Mutating a nanobody against a cyanobacterial VHL beta domain protein

The target was a von Hippel-Lindau disease tumour suppressor beta domain-containing protein from Cyanophyceae.

Target sequence: MSLKNCFWTSAVILGTFATLMPVPVLAQKKHPAEEIGIRSVNGNLSTSITFVNNRQQIVKVQWLDYRGKRKFYKTLSPSEQYDQQTYLTHPWLITDTSNNSLYLFFPDAQPRTIEIQ

Starting nanobody, numbered sequentially along the chain: QVQLQESGGGLVEAGGSLRLSCLGSGLVSIIQVAGWFRQAPGKEREFVASIVIKSGTTNYADSVKGRFTISRDNAKNTVYLQMSSLKPEDTAVYYCAGLTATLKKVWGQGTQVTVSS

All structures and binding effects described here were predicted by computation, and none is an experimental result.

The first trial combined Gly35Arg in the binder's CDR1 with Val52Met in CDR2, and was predicted to impair binding severely. Gly35 had only grazed target Ile36, while Val52 had rested against target Phe106. The mutant could not be placed reliably on the target, and neither mutation could be blamed individually.

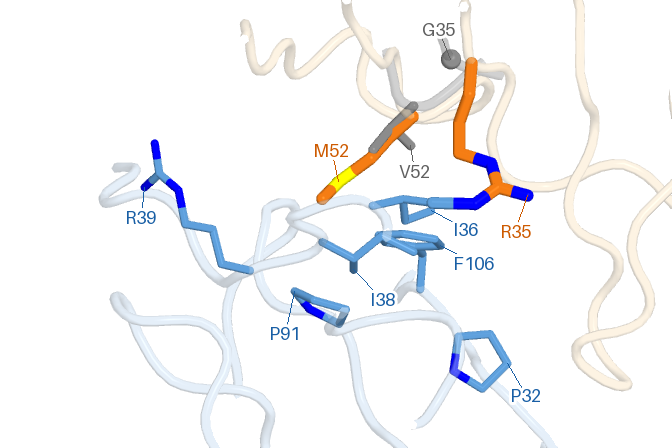
Gly35Arg and Val52Met near target Ile36, Ile38 and Phe106, with old side chains gray, new ones orange and target residues blue. Throughout, dashed lines are the polar contacts of just the one model drawn; the text goes by what most predictions agree on, which may be fewer bonds.

Val52Leu, tried alone, was predicted to be very harmful. Leucine is hydrophobic like valine, yet again no dependable complex emerged. The space beside target Phe106 may suit a short side chain that branches close to the backbone.

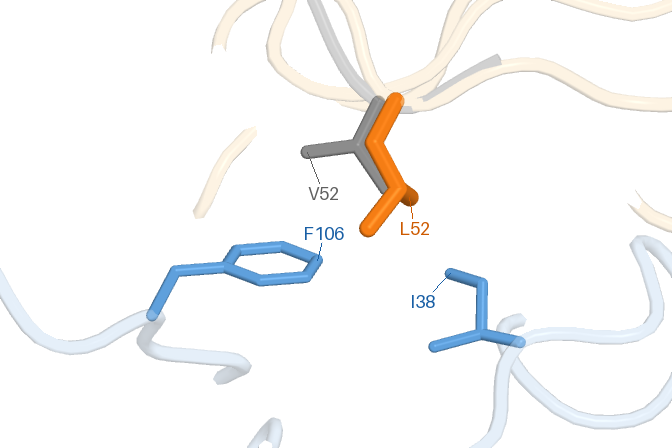
Val52Leu beside target Ile38 and Phe106.

Ala101Tyr in CDR3 was predicted to leave binding about unchanged, and was not kept. The backbone hydrogen bond to target Leu104 survived, as it needs no particular side chain. The new ring lay against target Tyr103 and Phe105, but this extra contact brought no evident benefit.

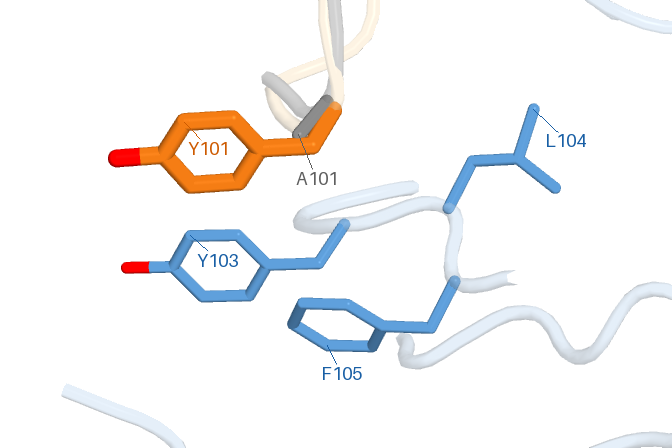
Ala101Tyr with target Tyr103, Leu104 and Phe105.

Together, Lys54Arg in CDR2 and Lys105Phe in CDR3 were predicted to improve binding, and this design became the parent. Arg54, like the lysine, formed a salt bridge with target Asp108 while sitting near the similarly charged target Arg112. Position 105 traded a salt bridge with target Glu35 for packing against the target helix at Pro32, Glu35 and Ile36. That was the larger chemical change, although this trial could not divide the credit.

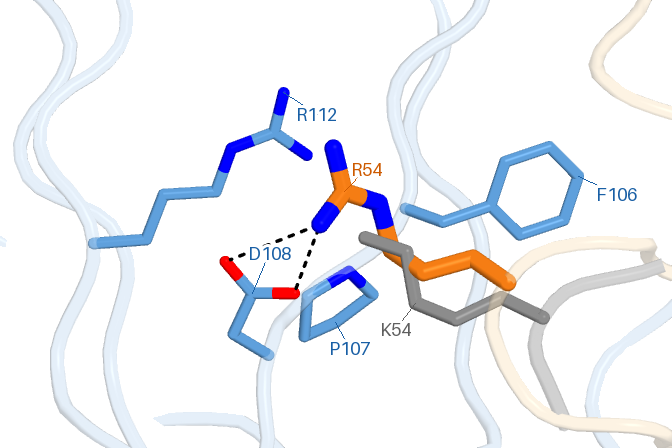
Lys54Arg near target Asp108 and Arg112.

Ala34Met in CDR1 was predicted to be helpful and joined the parent. Both residues made only glancing contact with target Ile36, so the interface did not explain the gain. Methionine may have supported the loop from within the nanobody.

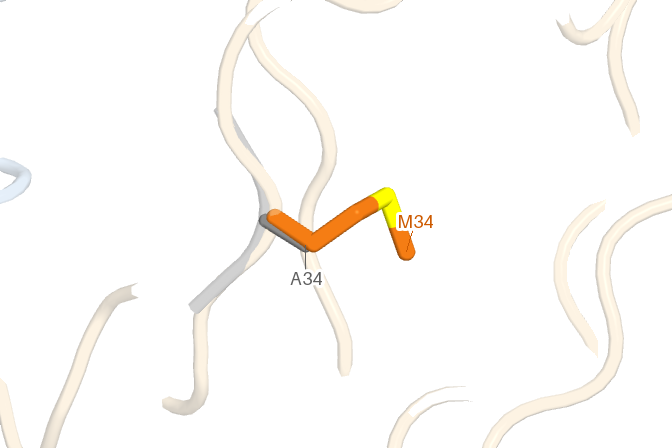
Ala34Met, with no target residue close enough to be drawn.

With Phe105Leu, the binder was predicted to bind much worse. Leucine still reached target Pro32 but lost Glu35 and Ile36. Hydrophobicity alone was apparently insufficient, and covering this helix seemed to take a broad ring.

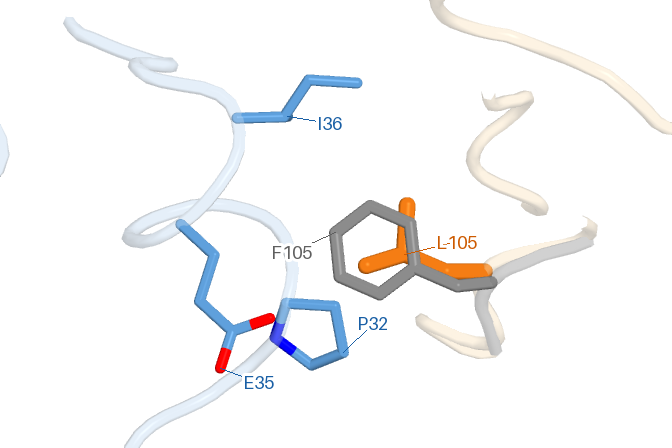
Phe105Leu facing target Pro32, Glu35 and Ile36.

Leu99Gln in CDR3 was predicted to weaken binding greatly. Leucine had lain against target Pro32 and Ile36. Glutamine kept the Ile36 contact and hydrogen-bonded to the Pro32 backbone, while binder Leu103 lost touch with target Leu93. The new bond probably could not repay the cost of putting a polar amide in a greasy site.

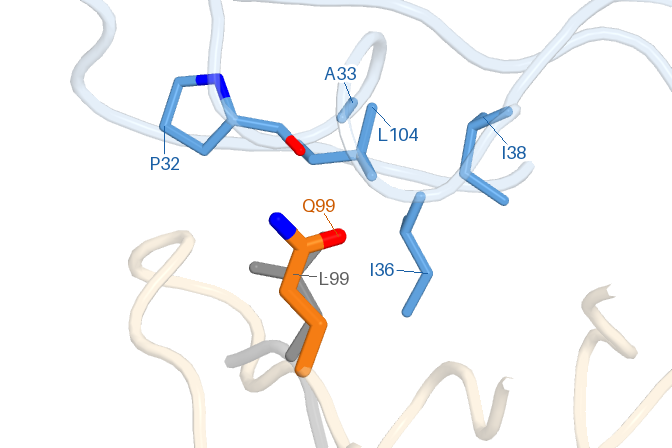
Leu99Gln among target Pro32, Ile36 and Leu104.

The subtler Leu99Ile was also predicted to be very harmful. Isoleucine still met target Pro32 and Ile36, though binder Leu103 came away from target His31. Such similar contacts hardly accounted for so large an effect, but branching nearer the backbone may have disturbed CDR3.

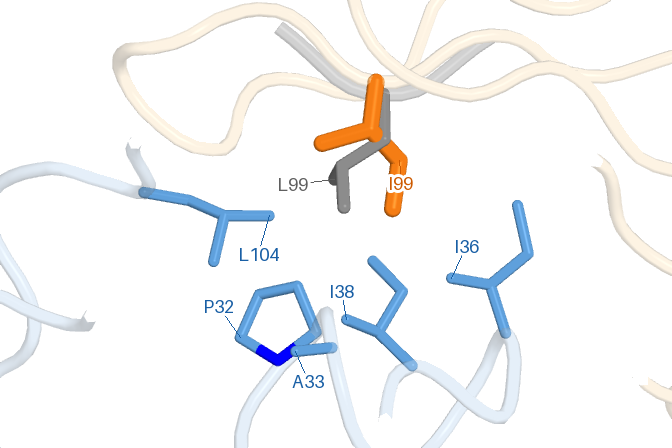
Leu99Ile near target Pro32, Ile36 and Leu104.

Pairing Gln32Asn in CDR1 with Ser55Tyr in CDR2 was predicted to impair binding. The shorter asparagine lost glutamine's hydrogen bond to the target Leu104 backbone and most of its contact with target Phe106. Tyr55 kept serine's contact with target Leu88, added Thr89 and Phe106, and hydrogen-bonded to the Pro107 backbone. Binder Leu103 also left target Leu93. The losses may have outweighed the gains, but neither mutation was tested alone.

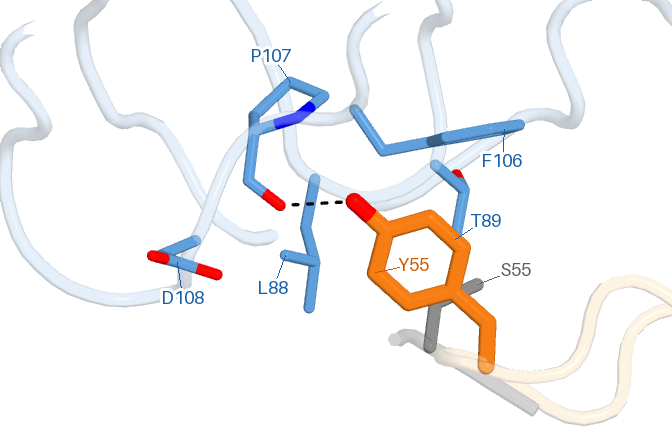
Ser55Tyr with target Leu88, Thr89, Phe106 and Pro107.

Gly35Arg, now on its own, was predicted to weaken binding sharply. Arginine hydrogen-bonded to the backbone of target Ile36, but the nanobody shifted. Binder Gln32 lost its bond to target Leu104, and binder Val33 and Phe37 lost target Ile36 and Glu35, respectively. There was probably too little room for a large side chain where glycine had been.

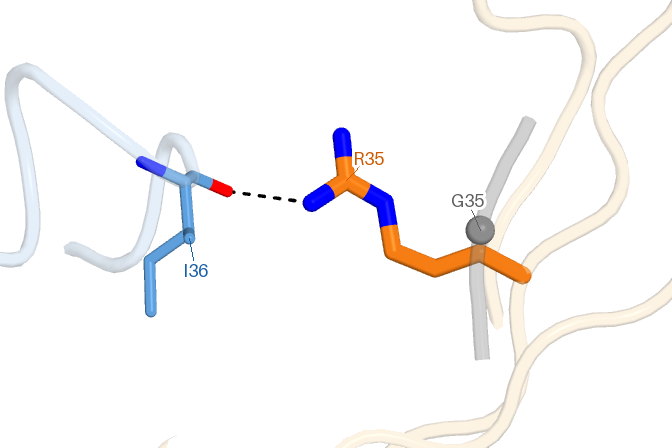
Gly35Arg beside target Ile36.

For Leu103Ala in CDR3, the prediction was much worse binding. Leucine had spanned target His31, Pro32 and the strand region at Leu93, Ser101, Tyr103 and Leu104. Alanine retained only His31 and Pro32. New backbone hydrogen bonds to His31 appeared, but binder Val33, Phe37 and Phe47 each lost a contact. Leucine's reach across to the strands seemed to help seat the whole binder.

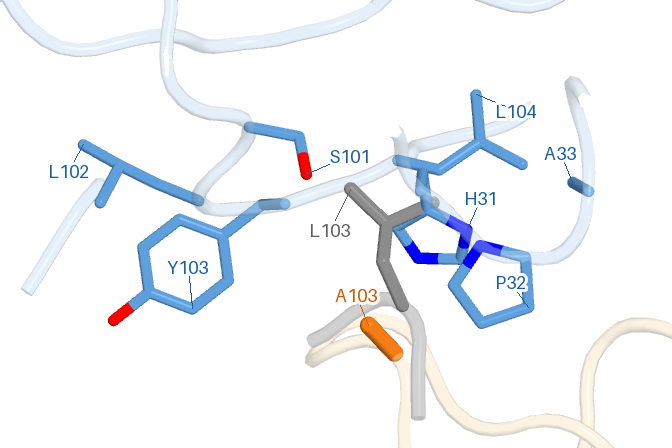
Leu103Ala near target His31, Pro32, Tyr103 and Leu104.

The double mutation Leu103Ile and Phe105Ile was predicted to impair binding heavily. Ile103 kept most of leucine's neighbours, exchanging target Leu93 for Leu102, whereas Ile105 touched only target Pro32. Binder Leu99 gained target Ile38, but binder Val33 and Ser50 let go of target Ile36. The reduced coverage at 105 echoed Phe105Leu, leaving the effect of Ile103 itself uncertain.

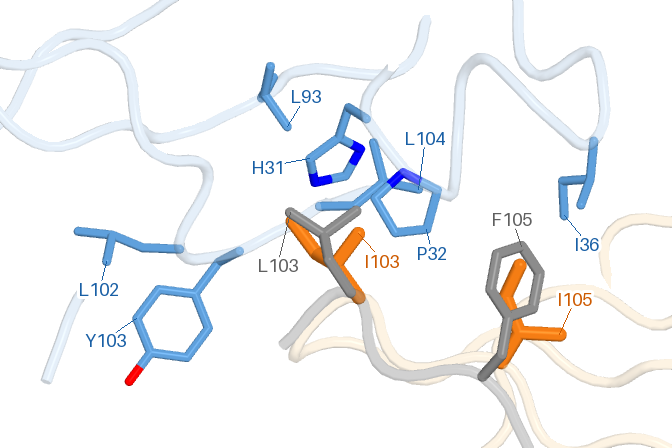
Leu103Ile and Phe105Ile with target Pro32, Ile36, Leu93 and Tyr103.

Phe105Arg was predicted to be very harmful. It restored a salt bridge with target Glu35, like that of the original lysine, but gave up the ring's packing on the helix. Because Arg54 was still present, this suggested that phenylalanine had mattered in the earlier paired gain.

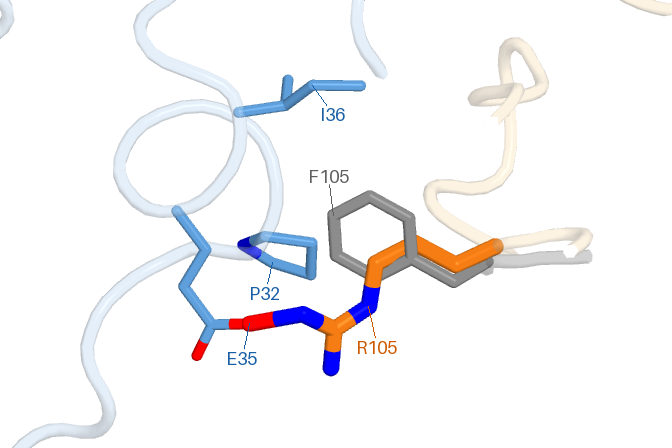
Phe105Arg facing target Pro32, Glu35 and Ile36.

The Val52Gln mutant was predicted to bind worse. Glutamine kept the contact with target Phe106 and also reached Ile38, placing a polar group against hydrophobic neighbours. Taken with the leucine result, this pointed to a preference for valine's compact shape.

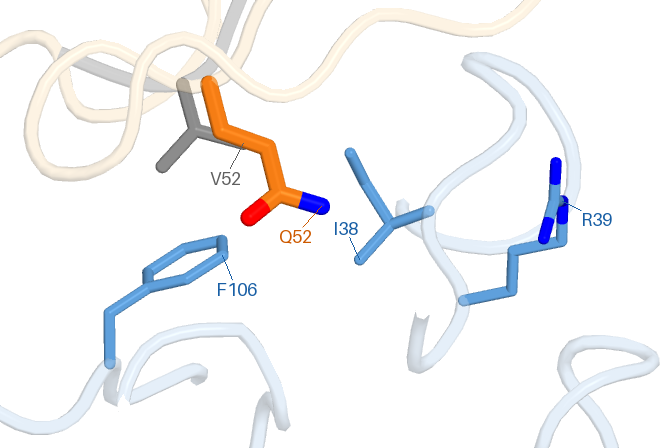
Val52Gln near target Ile38, Arg39 and Phe106.

Leu99Ala was predicted to weaken binding. Alanine lost target Pro32 and Ile36 and merely brushed His31. The nanobody moved, gaining hydrogen bonds to target His31, Ile36 and Phe106 while binder Val33, Phe37 and Phe47 lost packing. Leucine's bulk had probably helped hold the binder in position.

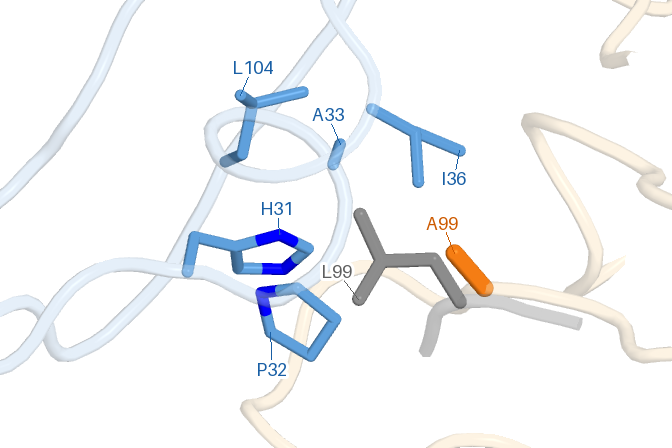
Leu99Ala near target His31, Pro32 and Ile36.

Asn59Tyr in CDR2 was predicted to strengthen binding and was carried forward. Asparagine had touched target Gly37 and hydrogen-bonded to its backbone. Tyrosine lay along the target loop at Gly37, Ile38, Arg39 and Val41, bonding instead to the Arg39 backbone. Offering both a broad surface and a polar group likely suited this loop, even though binder Leu103 lost target Leu93.

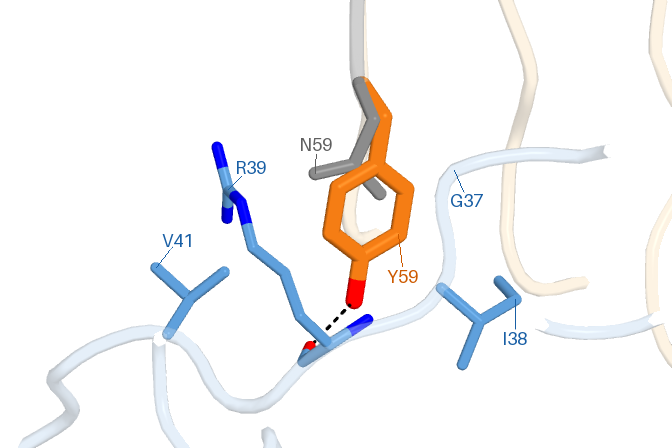
Asn59Tyr along target Gly37, Ile38, Arg39 and Val41.

Val33Phe in CDR1 was predicted to impair binding greatly. The ring kept valine's contacts with target Ile36, Ile38 and Phe106 and added Ala33, and binder Leu103 gained target Leu102. However, binder Phe37 and Phe47 lost target Glu35 and Gly37, and binder Ser50 lost its hydrogen bond to target Ile36. The larger side chain may have wedged the surfaces apart.

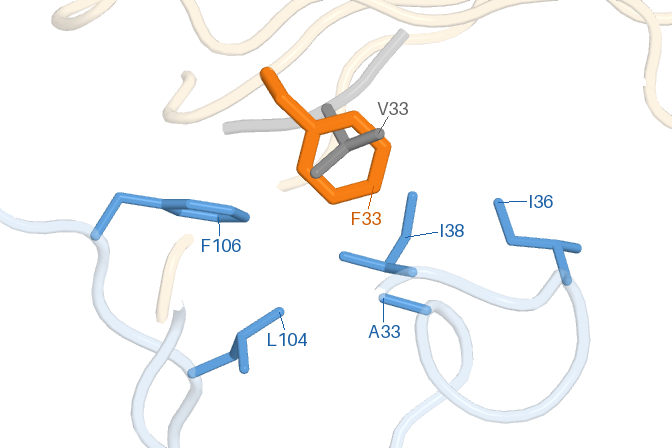
Val33Phe among target Ala33, Ile36, Ile38 and Phe106.

Retried on the parent containing Tyr59, Leu99Ile was again predicted to be very harmful. Leucine here touched target Pro32, whereas isoleucine touched Ile36 instead, and binder Ser50 no longer packed against that residue. Similar outcomes in both parents suggested that leucine's shape mattered.

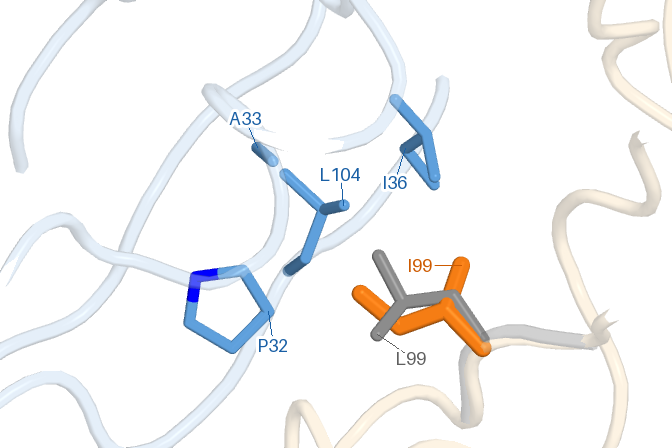
Leu99Ile near target Pro32 and Ile36, with the old binder laid onto the new pose.

The best design carried Ala34Met, Lys54Arg, Asn59Tyr and Lys105Phe. It was predicted to bind far better than the starting nanobody, with a confidently modelled interface.

Its sequence was: QVQLQESGGGLVEAGGSLRLSCLGSGLVSIIQVMGWFRQAPGKEREFVASIVIRSGTTYYADSVKGRFTISRDNAKNTVYLQMSSLKPEDTAVYYCAGLTATLKFVWGQGTQVTVSS

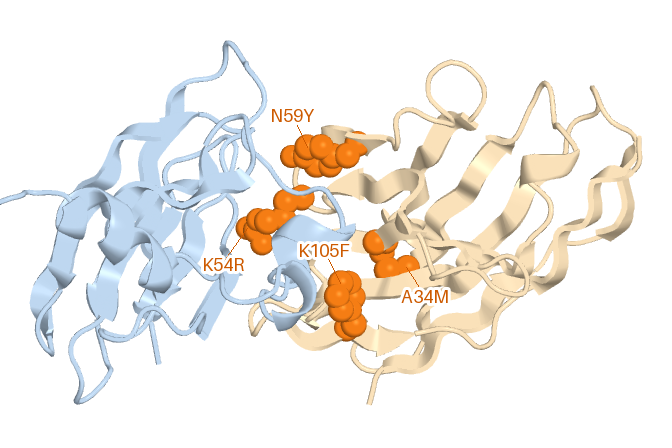
The final complex, with the target pale blue, the binder pale orange and side chains that differ from the start as orange spheres.

Overall, the predictions favored closely fitted hydrophobic cover for the target helix from Pro32 to Ile36. This came from the binder's aromatic Phe105, from Leu99, and from Leu103, which also reached the neighbouring strand. Compact valines at binder positions 33 and 52 suited target Phe106, and tyrosine at 59 suited the target loop from Gly37 to Val41. Methionine was preferred to alanine at binder position 34, for reasons the contacts left open.

The favored design also retained framework Phe37 and Phe47 against target Ile36, hydrogen bonds from binder Gln32, Ser50 and Ala101 to the target backbone, and a positive residue at 54 beside target Asp108, although their individual contributions were not established. The predictions argued against added bulk at binder positions 33, 35 and 52, against shrinking, rebranching or adding polarity to Leu99, against trimming Leu103, and against replacing Phe105 with an aliphatic or positively charged side chain. New contacts were generally a poor trade when they displaced the packing around target Ile36.